# Designing a minibinder against a Spirosoma four helix bundle protein

The target is a four helix bundle protein from Spirosoma.

Target sequence: MSFTKRVRTLSFDSLYQLIDQAHHEINRRQQFIEHVPALRLRDLPLSVRARDLLYRTIAEKKKLVYWQDAEKLNLSETLKLLVAEDWMQIRYKNVKAYDEIRTAFHTYKAPLERYYGNIESNVSV

Starting binder sequence: SEEEEEKVREAFRKLAWAIIFGSPEETIDAIFEEIEELAKKLKDEKKRKRVEERLKKIKEMLEQ

Predicted complex (target, then binder):
Amino acid sequence: MSFTKRVRTLSFDSLYQLIDQAHHEINRRQQFIEHVPALRLRDLPLSVRARDLLYRTIAEKKKLVYWQDAEKLNLSETLKLLVAEDWMQIRYKNVKAYDEIRTAFHTYKAPLERYYGNIESNVSV
Amino acid sequence: SEEEEEKVREAFRKLAWAIIFGSPEETIDAIFEEIEELAKKLKDEKKRKRVEERLKKIKEMLEQ
Repeated sequence: MSFTKRVRTLSFDSLYQLIDQAHHEINRRQQFIEHVPALRLRDLPLSVRARDLLYRTIAEKKKLVYWQDAEKLNLSETLKLLVAEDWMQIRYKNVKAYDEIRTAFHTYKAPLERYYGNIESNVSV
Repeated sequence: SEEEEEKVREAFRKLAWAIIFGSPEETIDAIFEEIEELAKKLKDEKKRKRVEERLKKIKEMLEQ
């Protein structure tokens, strides 16, 4: 049964509940987007090896005295700091760690694009 | 020239995002071409050659 056919079987009360639940879900997602700028690298679900590689790469770029301090950067700062060569160097050193980092950042792709706007332009082809 | 240098930096960030988020090959190629065109507008020959070297290295690493 299609979604449209299921909706047609609902009472008015059920339809209003559906609308209310949709509004709550939209608000929940928008609050999540508002919290993305505060997320730090320490909050990402990364293995020890992936963290070590990412943090040391950041530390070299920022010239940190203590490389572990990289954990305090948020996702946006990291994406502005690391350029393509840096990501490719991580991949070269450890493909599995690179894939972990990509996957963790990918969870936040949509909100990062909407909030910062720096990658919203796709090159027309 | 400072504005042109910032445009180059922004394009490299766009390239990094396209790579890390797995954009289509066509999109990545278009960003490469954009950076090449921006590099031509740089007045400092040393900086222009560095951009070209960075692009070559990135392209080689992507193909590994």

All structures and binding effects here are computed predictions, so experiments might show something different.

1. What happens when the binder changes from I to Y at position 20? Predicted binding is reduced. In the starting design, I20 rests against target W87, Y98 and R102 and shares a backbone hydrogen bond with R102. The mutant cannot be placed reliably on the target, perhaps because tyrosine is too bulky for this spot. The starting design remains the parent.

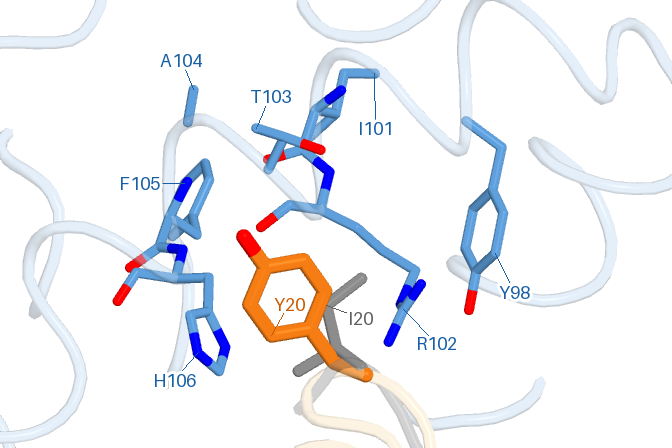
I to Y at position 20, overlaid on the parent's pose, with the old side chain gray, the new one orange and target residues, including Y98, R102 and F105, blue. The close-ups each come from a single predicted structure, whose polar contacts are dashed; some don't hold up in repeat predictions, and the text doesn't count them.

2. How does the neighboring substitution in helix 1, I to F at position 19, fare? It is predicted to strengthen binding. I19 touches only target M88, whereas F19 also reaches A84 and makes backbone hydrogen bonds with target Y98 and R102. The flat ring probably covers this nonpolar patch more fully. This mutant becomes the parent.

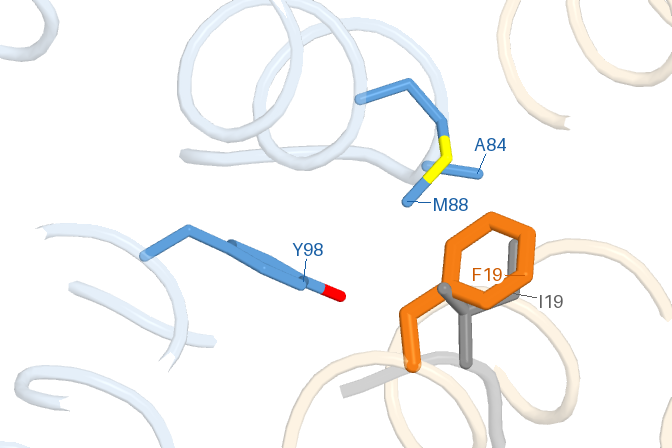
I to F at position 19, beside target A84, M88 and Y98.

3. Does R to G at position 9 make a difference? Predicted binding is essentially unchanged. R9, in helix 1, leans on V125 at the very end of the target, and glycine keeps no lasting contact. Chain ends are often mobile, which may be why this contact counts for little. The parent keeps R9.

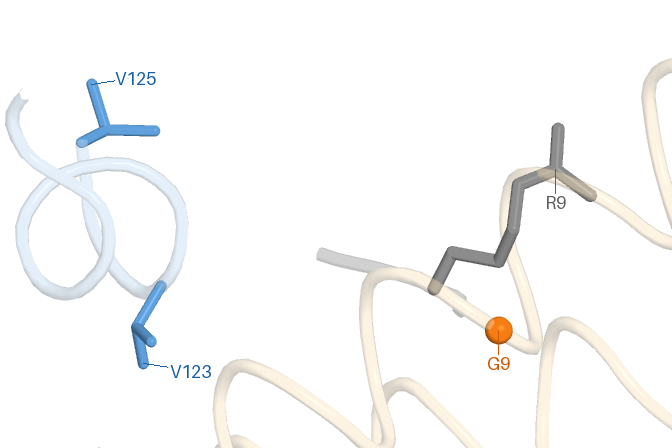
R to G at position 9, with target V123 and V125.

4. What about F to W at position 19 together with R to H at position 54? The pair brings a large predicted loss. In the parent, F19 covers target A84 and M88, while R54 in helix 3 forms a salt bridge with target E85 and also meets V123 and the backbone of S124. The mutant has no dependable binding arrangement, and either substitution could be responsible. Neither is kept.

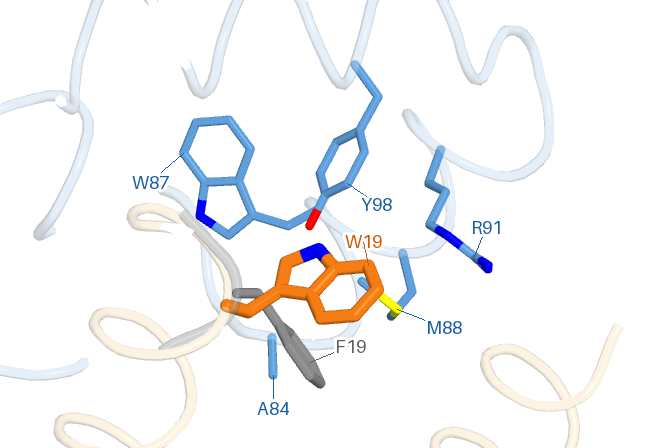
F to W at position 19, overlaid on the parent's pose near target A84, W87 and M88.

5. What does L to S at position 62 do? The mutant is expected to be a weaker binder. L62, near the end of helix 3, lies against target M88, which serine only grazes. A small polar side chain probably leaves the methionine less covered, and a new contact between binder I58 and target A84 does not appear to compensate. L62 stays.

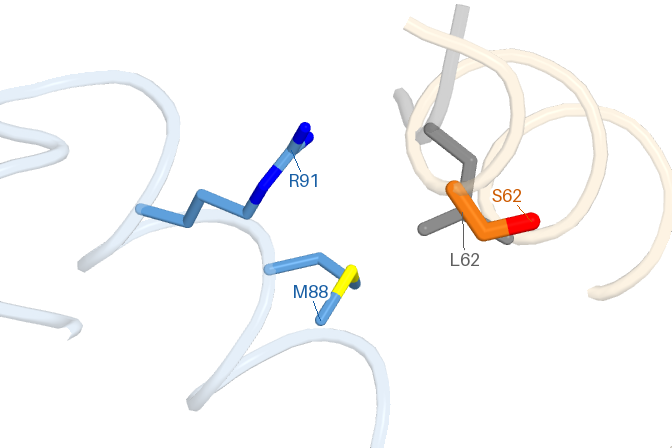
L to S at position 62, next to target M88 and R91.

6. How does the design respond to R to F at position 13? Predicted binding is improved. R13, in helix 1, touches target E120 and hydrogen bonds to the backbone of I119, whereas F13 settles against target Y116. Binder W17 also picks up Y116 while leaving target L79 and I119, and binder I20 gains a backbone hydrogen bond with target R102. The new cluster of aromatic rings may explain the gain. F13 is carried forward.

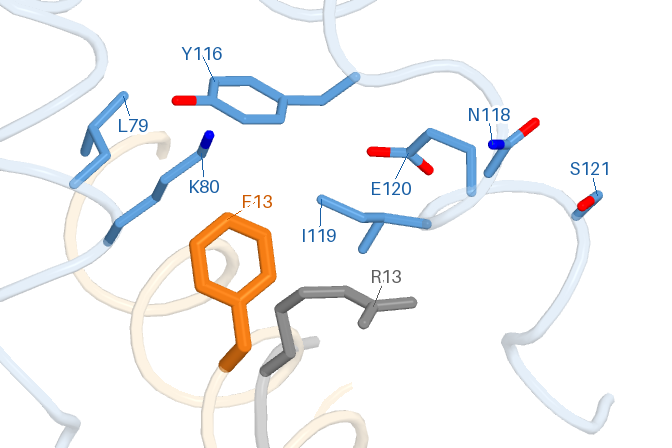
R to F at position 13, with target Y116, I119 and E120.

7. What follows from W to S at position 17? This is predicted to weaken binding greatly. The parent's W17 spreads from helix 1 across target L112, E113 and Y116, and with serine no convincing complex emerges. Serine is presumably too small and polar to cover that surface. The parent stays as it is.

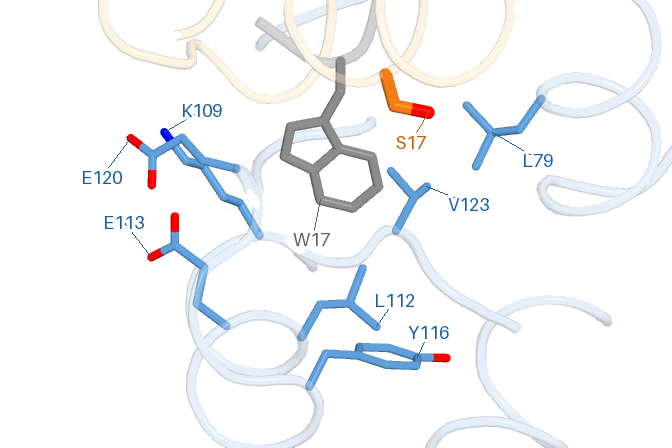
W to S at position 17, facing target L112, E113 and Y116.

8. What if the substitution is F to G at position 19? Predicted binding is sharply reduced. The ring that lies on target A84 and M88 is gone, and the binder's placement becomes uncertain. Glycine offers no side chain for packing and tends to destabilize helices, so both effects may contribute. F19 is retained.

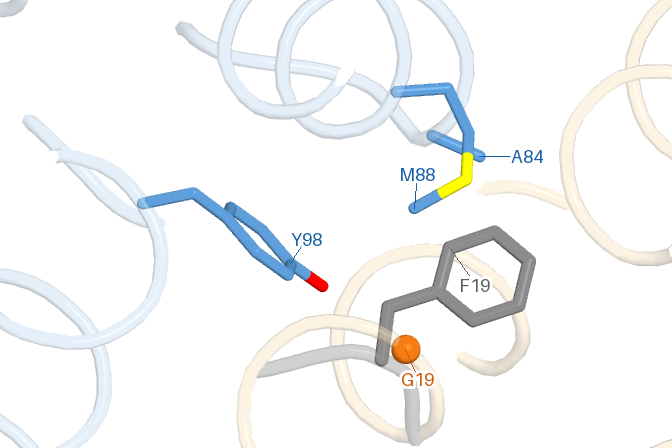
F to G at position 19, overlaid on the parent's pose by target A84, M88 and Y98.

9. And F to W at position 19, this time alone? The mutant is expected to be a much weaker binder. It finds no reliable fit to replace that of F19 on target A84 and M88, so tryptophan is damaging even without a change at binder position 54. Taken with glycine, this suggests a space that needs filling but cannot take a double ring. The parent keeps F19.

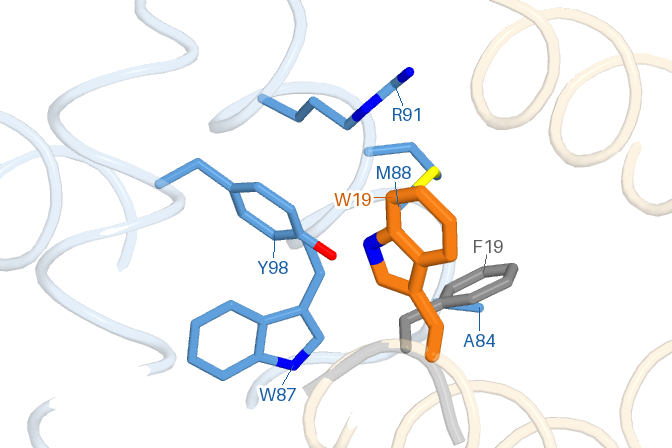
F to W at position 19, overlaid on the parent's pose among target W87, M88, R91 and Y98.

10. Where does I to H at position 58 lead? It leads to a large predicted loss. I58, in helix 3, sits against target E85, and the mutant's position on the target is unresolved. A rigid, polar ring may fit poorly here, though there are no new contacts to confirm it. The substitution is dropped.

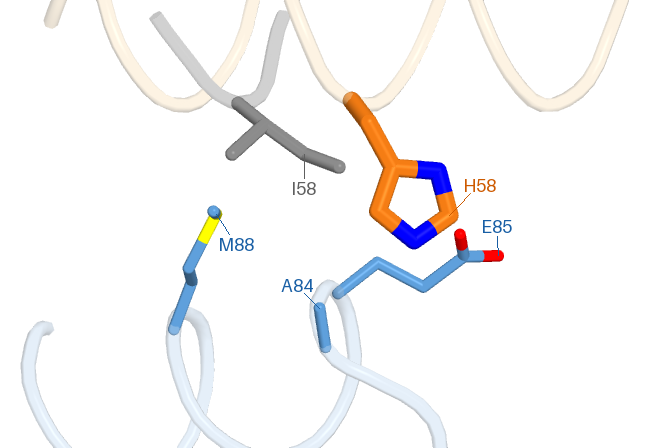
I to H at position 58, near target A84, E85 and M88.

11. What comes of combining F to L at position 19 with F to T at position 21? Together they are predicted to weaken binding severely. In the parent, F19 covers target A84 and M88, and F21 nestles among target L79, F105, H106, K109 and L112. With both helix 1 rings removed, no trustworthy complex is modelled, and the cost cannot be divided between them. Both phenylalanines stay.

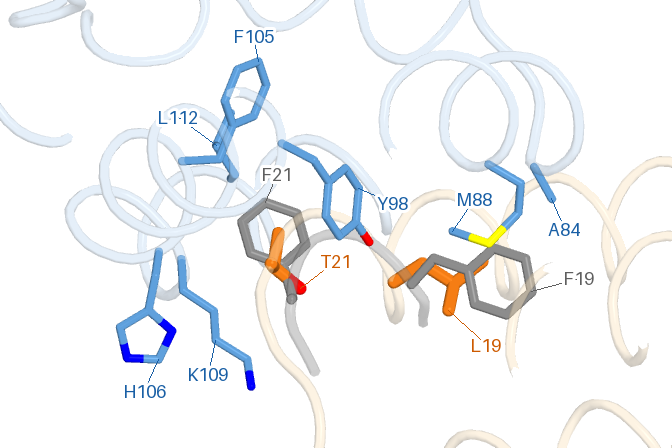
F to L at position 19 and F to T at position 21, with target M88, F105, K109 and L112.

12. Does K to D at position 14 matter? Yes, predicted binding is greatly reduced. Neither residue holds a stable contact with the target, yet the binder shifts position, so direct contacts do not explain the result. The charge reversal, or aspartate's poor suitability for a helix, might disturb helix 1. K14 is kept.

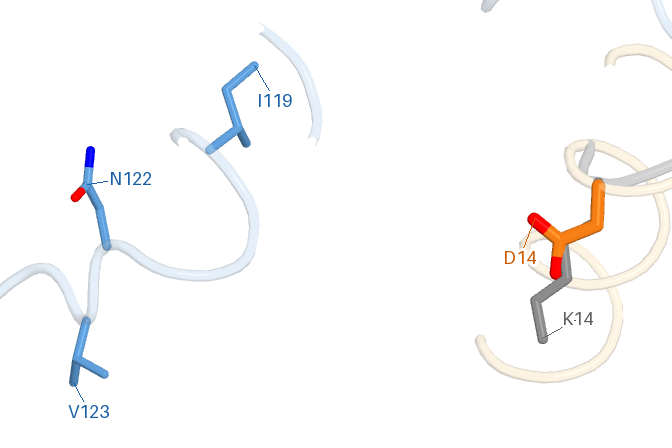
K to D at position 14, shown with target I119, N122 and V123.

13. How do E to L at position 34 and I to V at position 58 fare together? This mutant is expected to bind far more weakly. Binder E34, in helix 2, has no consistent partner on the target, while I58 touches target E85. The mutant cannot be positioned with confidence. Shorter reach at 58 or an added hydrophobic group at 34 could each play a part, and neither is adopted.

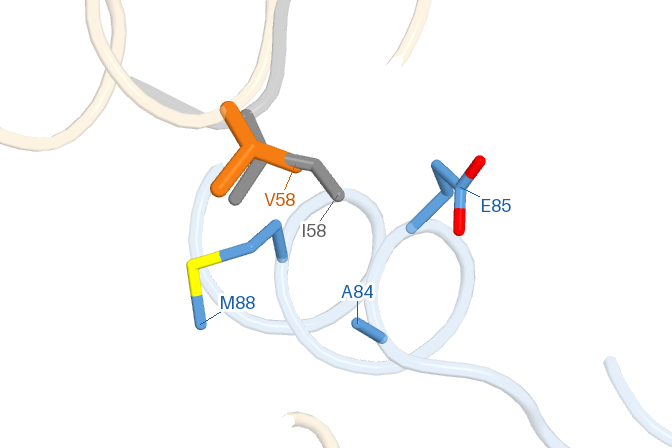
I to V at position 58, overlaid on the parent's pose beside target A84, E85 and M88.

14. What is the effect of F to G at position 21 plus R to L at position 54? The predicted loss is large. Glycine removes the ring lodged among target L79, F105 and their neighbors, and leucine cannot form the salt bridge that R54 makes with target E85. No clear binding arrangement remains, though the pair does not reveal which removal matters more. The parent stands.

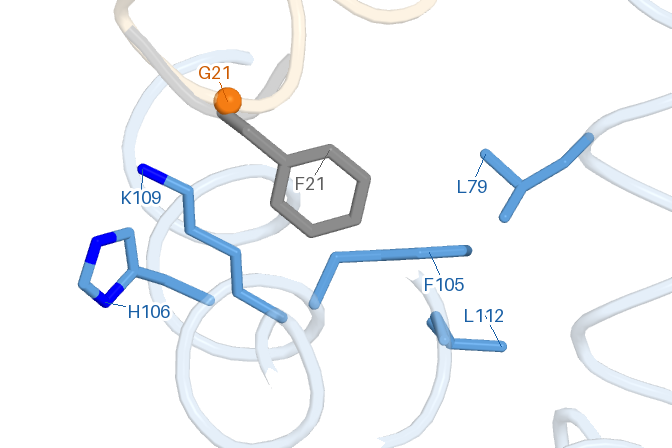
F to G at position 21, overlaid on the parent's pose among target L79, F105, H106, K109 and L112.

15. What happens with I to A at position 20? Predicted binding is greatly improved. I20 touches target W87 and F105 and has a backbone hydrogen bond with R102, while A20 keeps only W87. Elsewhere, binder F19 reaches target W87, binder W17 regains target L79, and binder L62 adds a backbone hydrogen bond with target R91. Binder F13 leaves target Y116, and F19 loses its backbone bond with target R102. A small side chain probably lets the helix seat better, which also fits the loss with tyrosine. This mutant is the new parent.

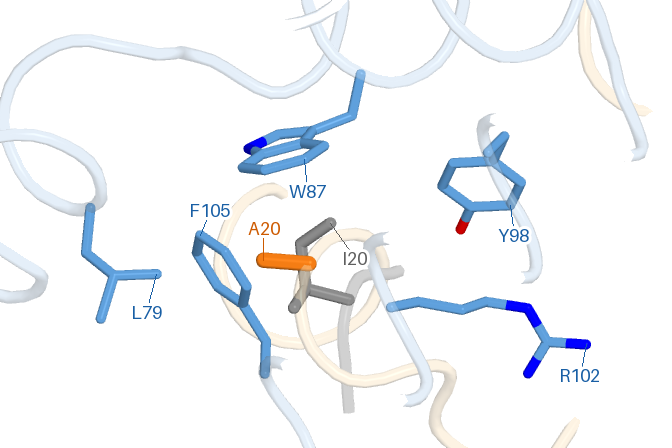
I to A at position 20, with target W87, R102 and F105.

16. How does F to M at position 19 compare? It is predicted to weaken binding. Like F19, M19 touches target A84, W87 and M88 and keeps the backbone hydrogen bond with Y98, though binder A16 loses target A84. Such similar contacts explain little, but a rigid ring may fill the site better than a flexible chain. F19 remains.

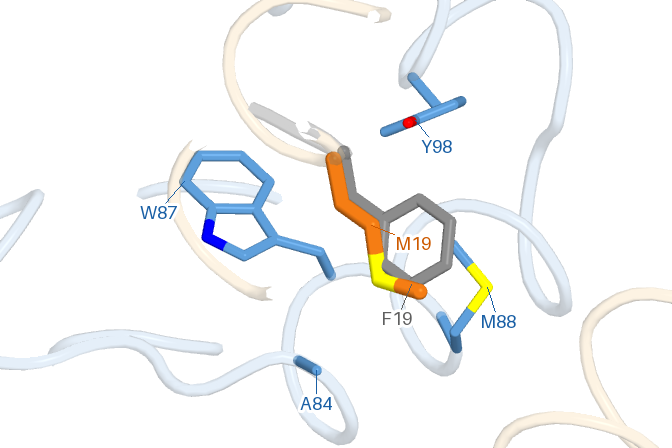
M in place of F at position 19, against target A84, W87, M88 and Y98.

17. What about A to S at position 16 with W to L at position 17? The result is a predicted gain. A16 touches target V83 and A84, and S16 keeps just V83. L17 holds on to target L79 and trades L112 and E113 for Y116. Binder F13 returns to target Y116, binder F21 adds target E113, and binder R54 gains packing against target E85. The fit may improve as a whole, but neither substitution can be credited alone. Both pass into the parent.

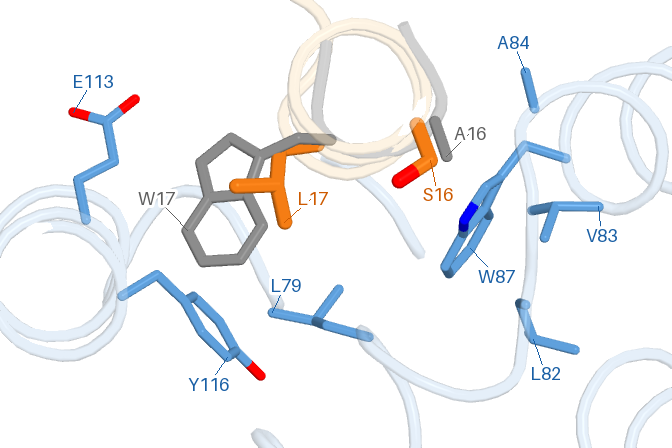
A to S at position 16 and W to L at position 17, near target L79, V83, A84 and Y116.

18. What do L to F at position 17 and F to E at position 21 do together? Predicted binding is drastically reduced. The parent's L17 lies on target L79 and Y116, and its F21 is surrounded by target L79, F105, K109, L112 and E113. The mutant has no well-defined placement. Burying a charge at position 21 is a plausible cause, but crowding at 17 cannot be excluded. The pair is discarded.

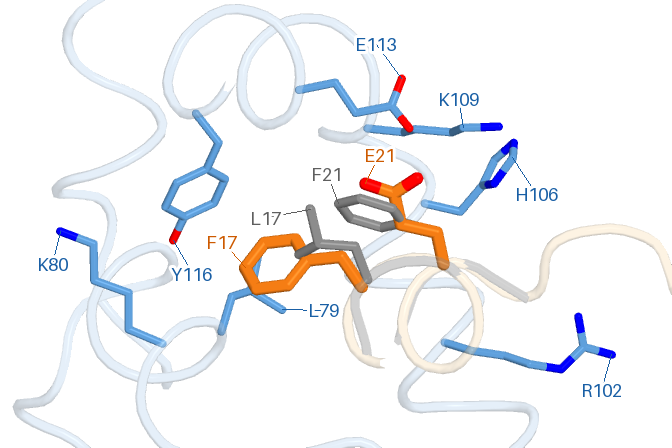
L to F at position 17 and F to E at position 21, overlaid on the parent's pose by target L79, K109, E113 and Y116.

19. Does I to Q at position 58 change the outcome? Predicted binding stays about the same. Q58 keeps the contact with target E85, adds a hydrogen bond to it and reaches M88. Binder R9 and F13 gain contacts near the target's end, while binder L17, F21 and M61 lose target Y116, E113 and Q89, respectively. These changes may cancel out, and the parent keeps I58.

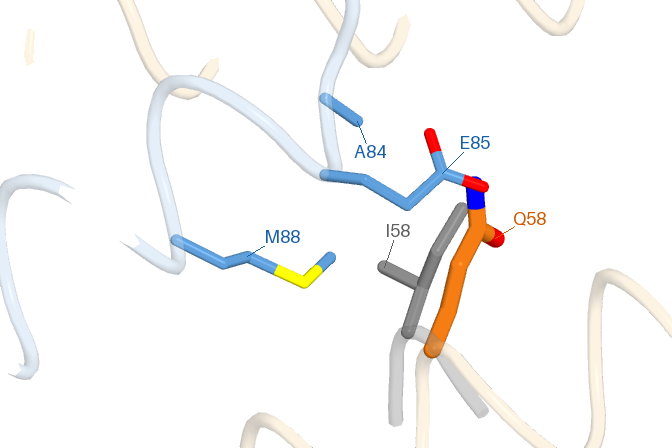
I to Q at position 58, alongside target A84, E85 and M88.

The best design overall is mutant 17, which is expected to be a far stronger binder than the start. It carries R to F at position 13, A to S at 16, W to L at 17, I to F at 19 and I to A at 20.

Final binder sequence: SEEEEEKVREAFFKLSLAFAFGSPEETIDAIFEEIEELAKKLKDEKKRKRVEERLKKIKEMLEQ

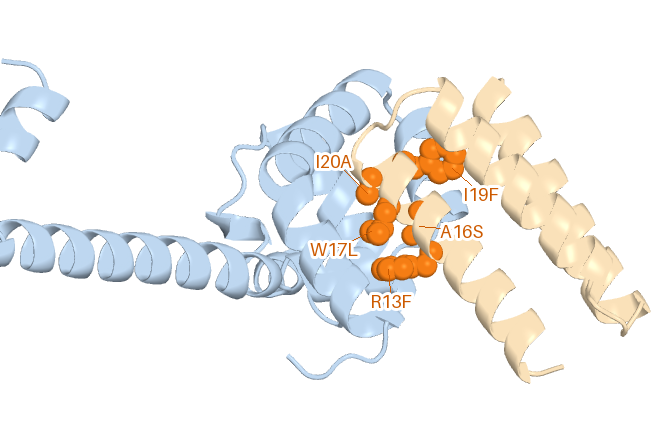
The whole final complex, with the target pale blue, the binder pale orange and the side chains that differ from the start as orange spheres.

What does this target want from a binder? The predictions favor a largely nonpolar surface on helix 1, with side chains of closely matched size. Position 19 does best with phenylalanine against target A84, W87 and M88, ahead of isoleucine, methionine, glycine and tryptophan. Position 20 favors a small alanine beside target W87, and position 13 favors phenylalanine over arginine near target Y116. Position 17 appears to need a sizable hydrophobic group, with leucine favored when paired with serine at 16. Binder F21 looks like an anchor among target L79, F105 and L112, although it is only ever replaced alongside another substitution.

On helix 3, the predictions favor leucine over serine at position 62 to cover target M88, and accept isoleucine or glutamine at 58, but not histidine. Binder R54 is probably worth keeping for its salt bridge with target E85, again on the evidence of paired substitutions only. They argue against bulk at position 20, serine at 17, and aspartate in place of lysine at 14, even though that lysine has no steady hold on the target.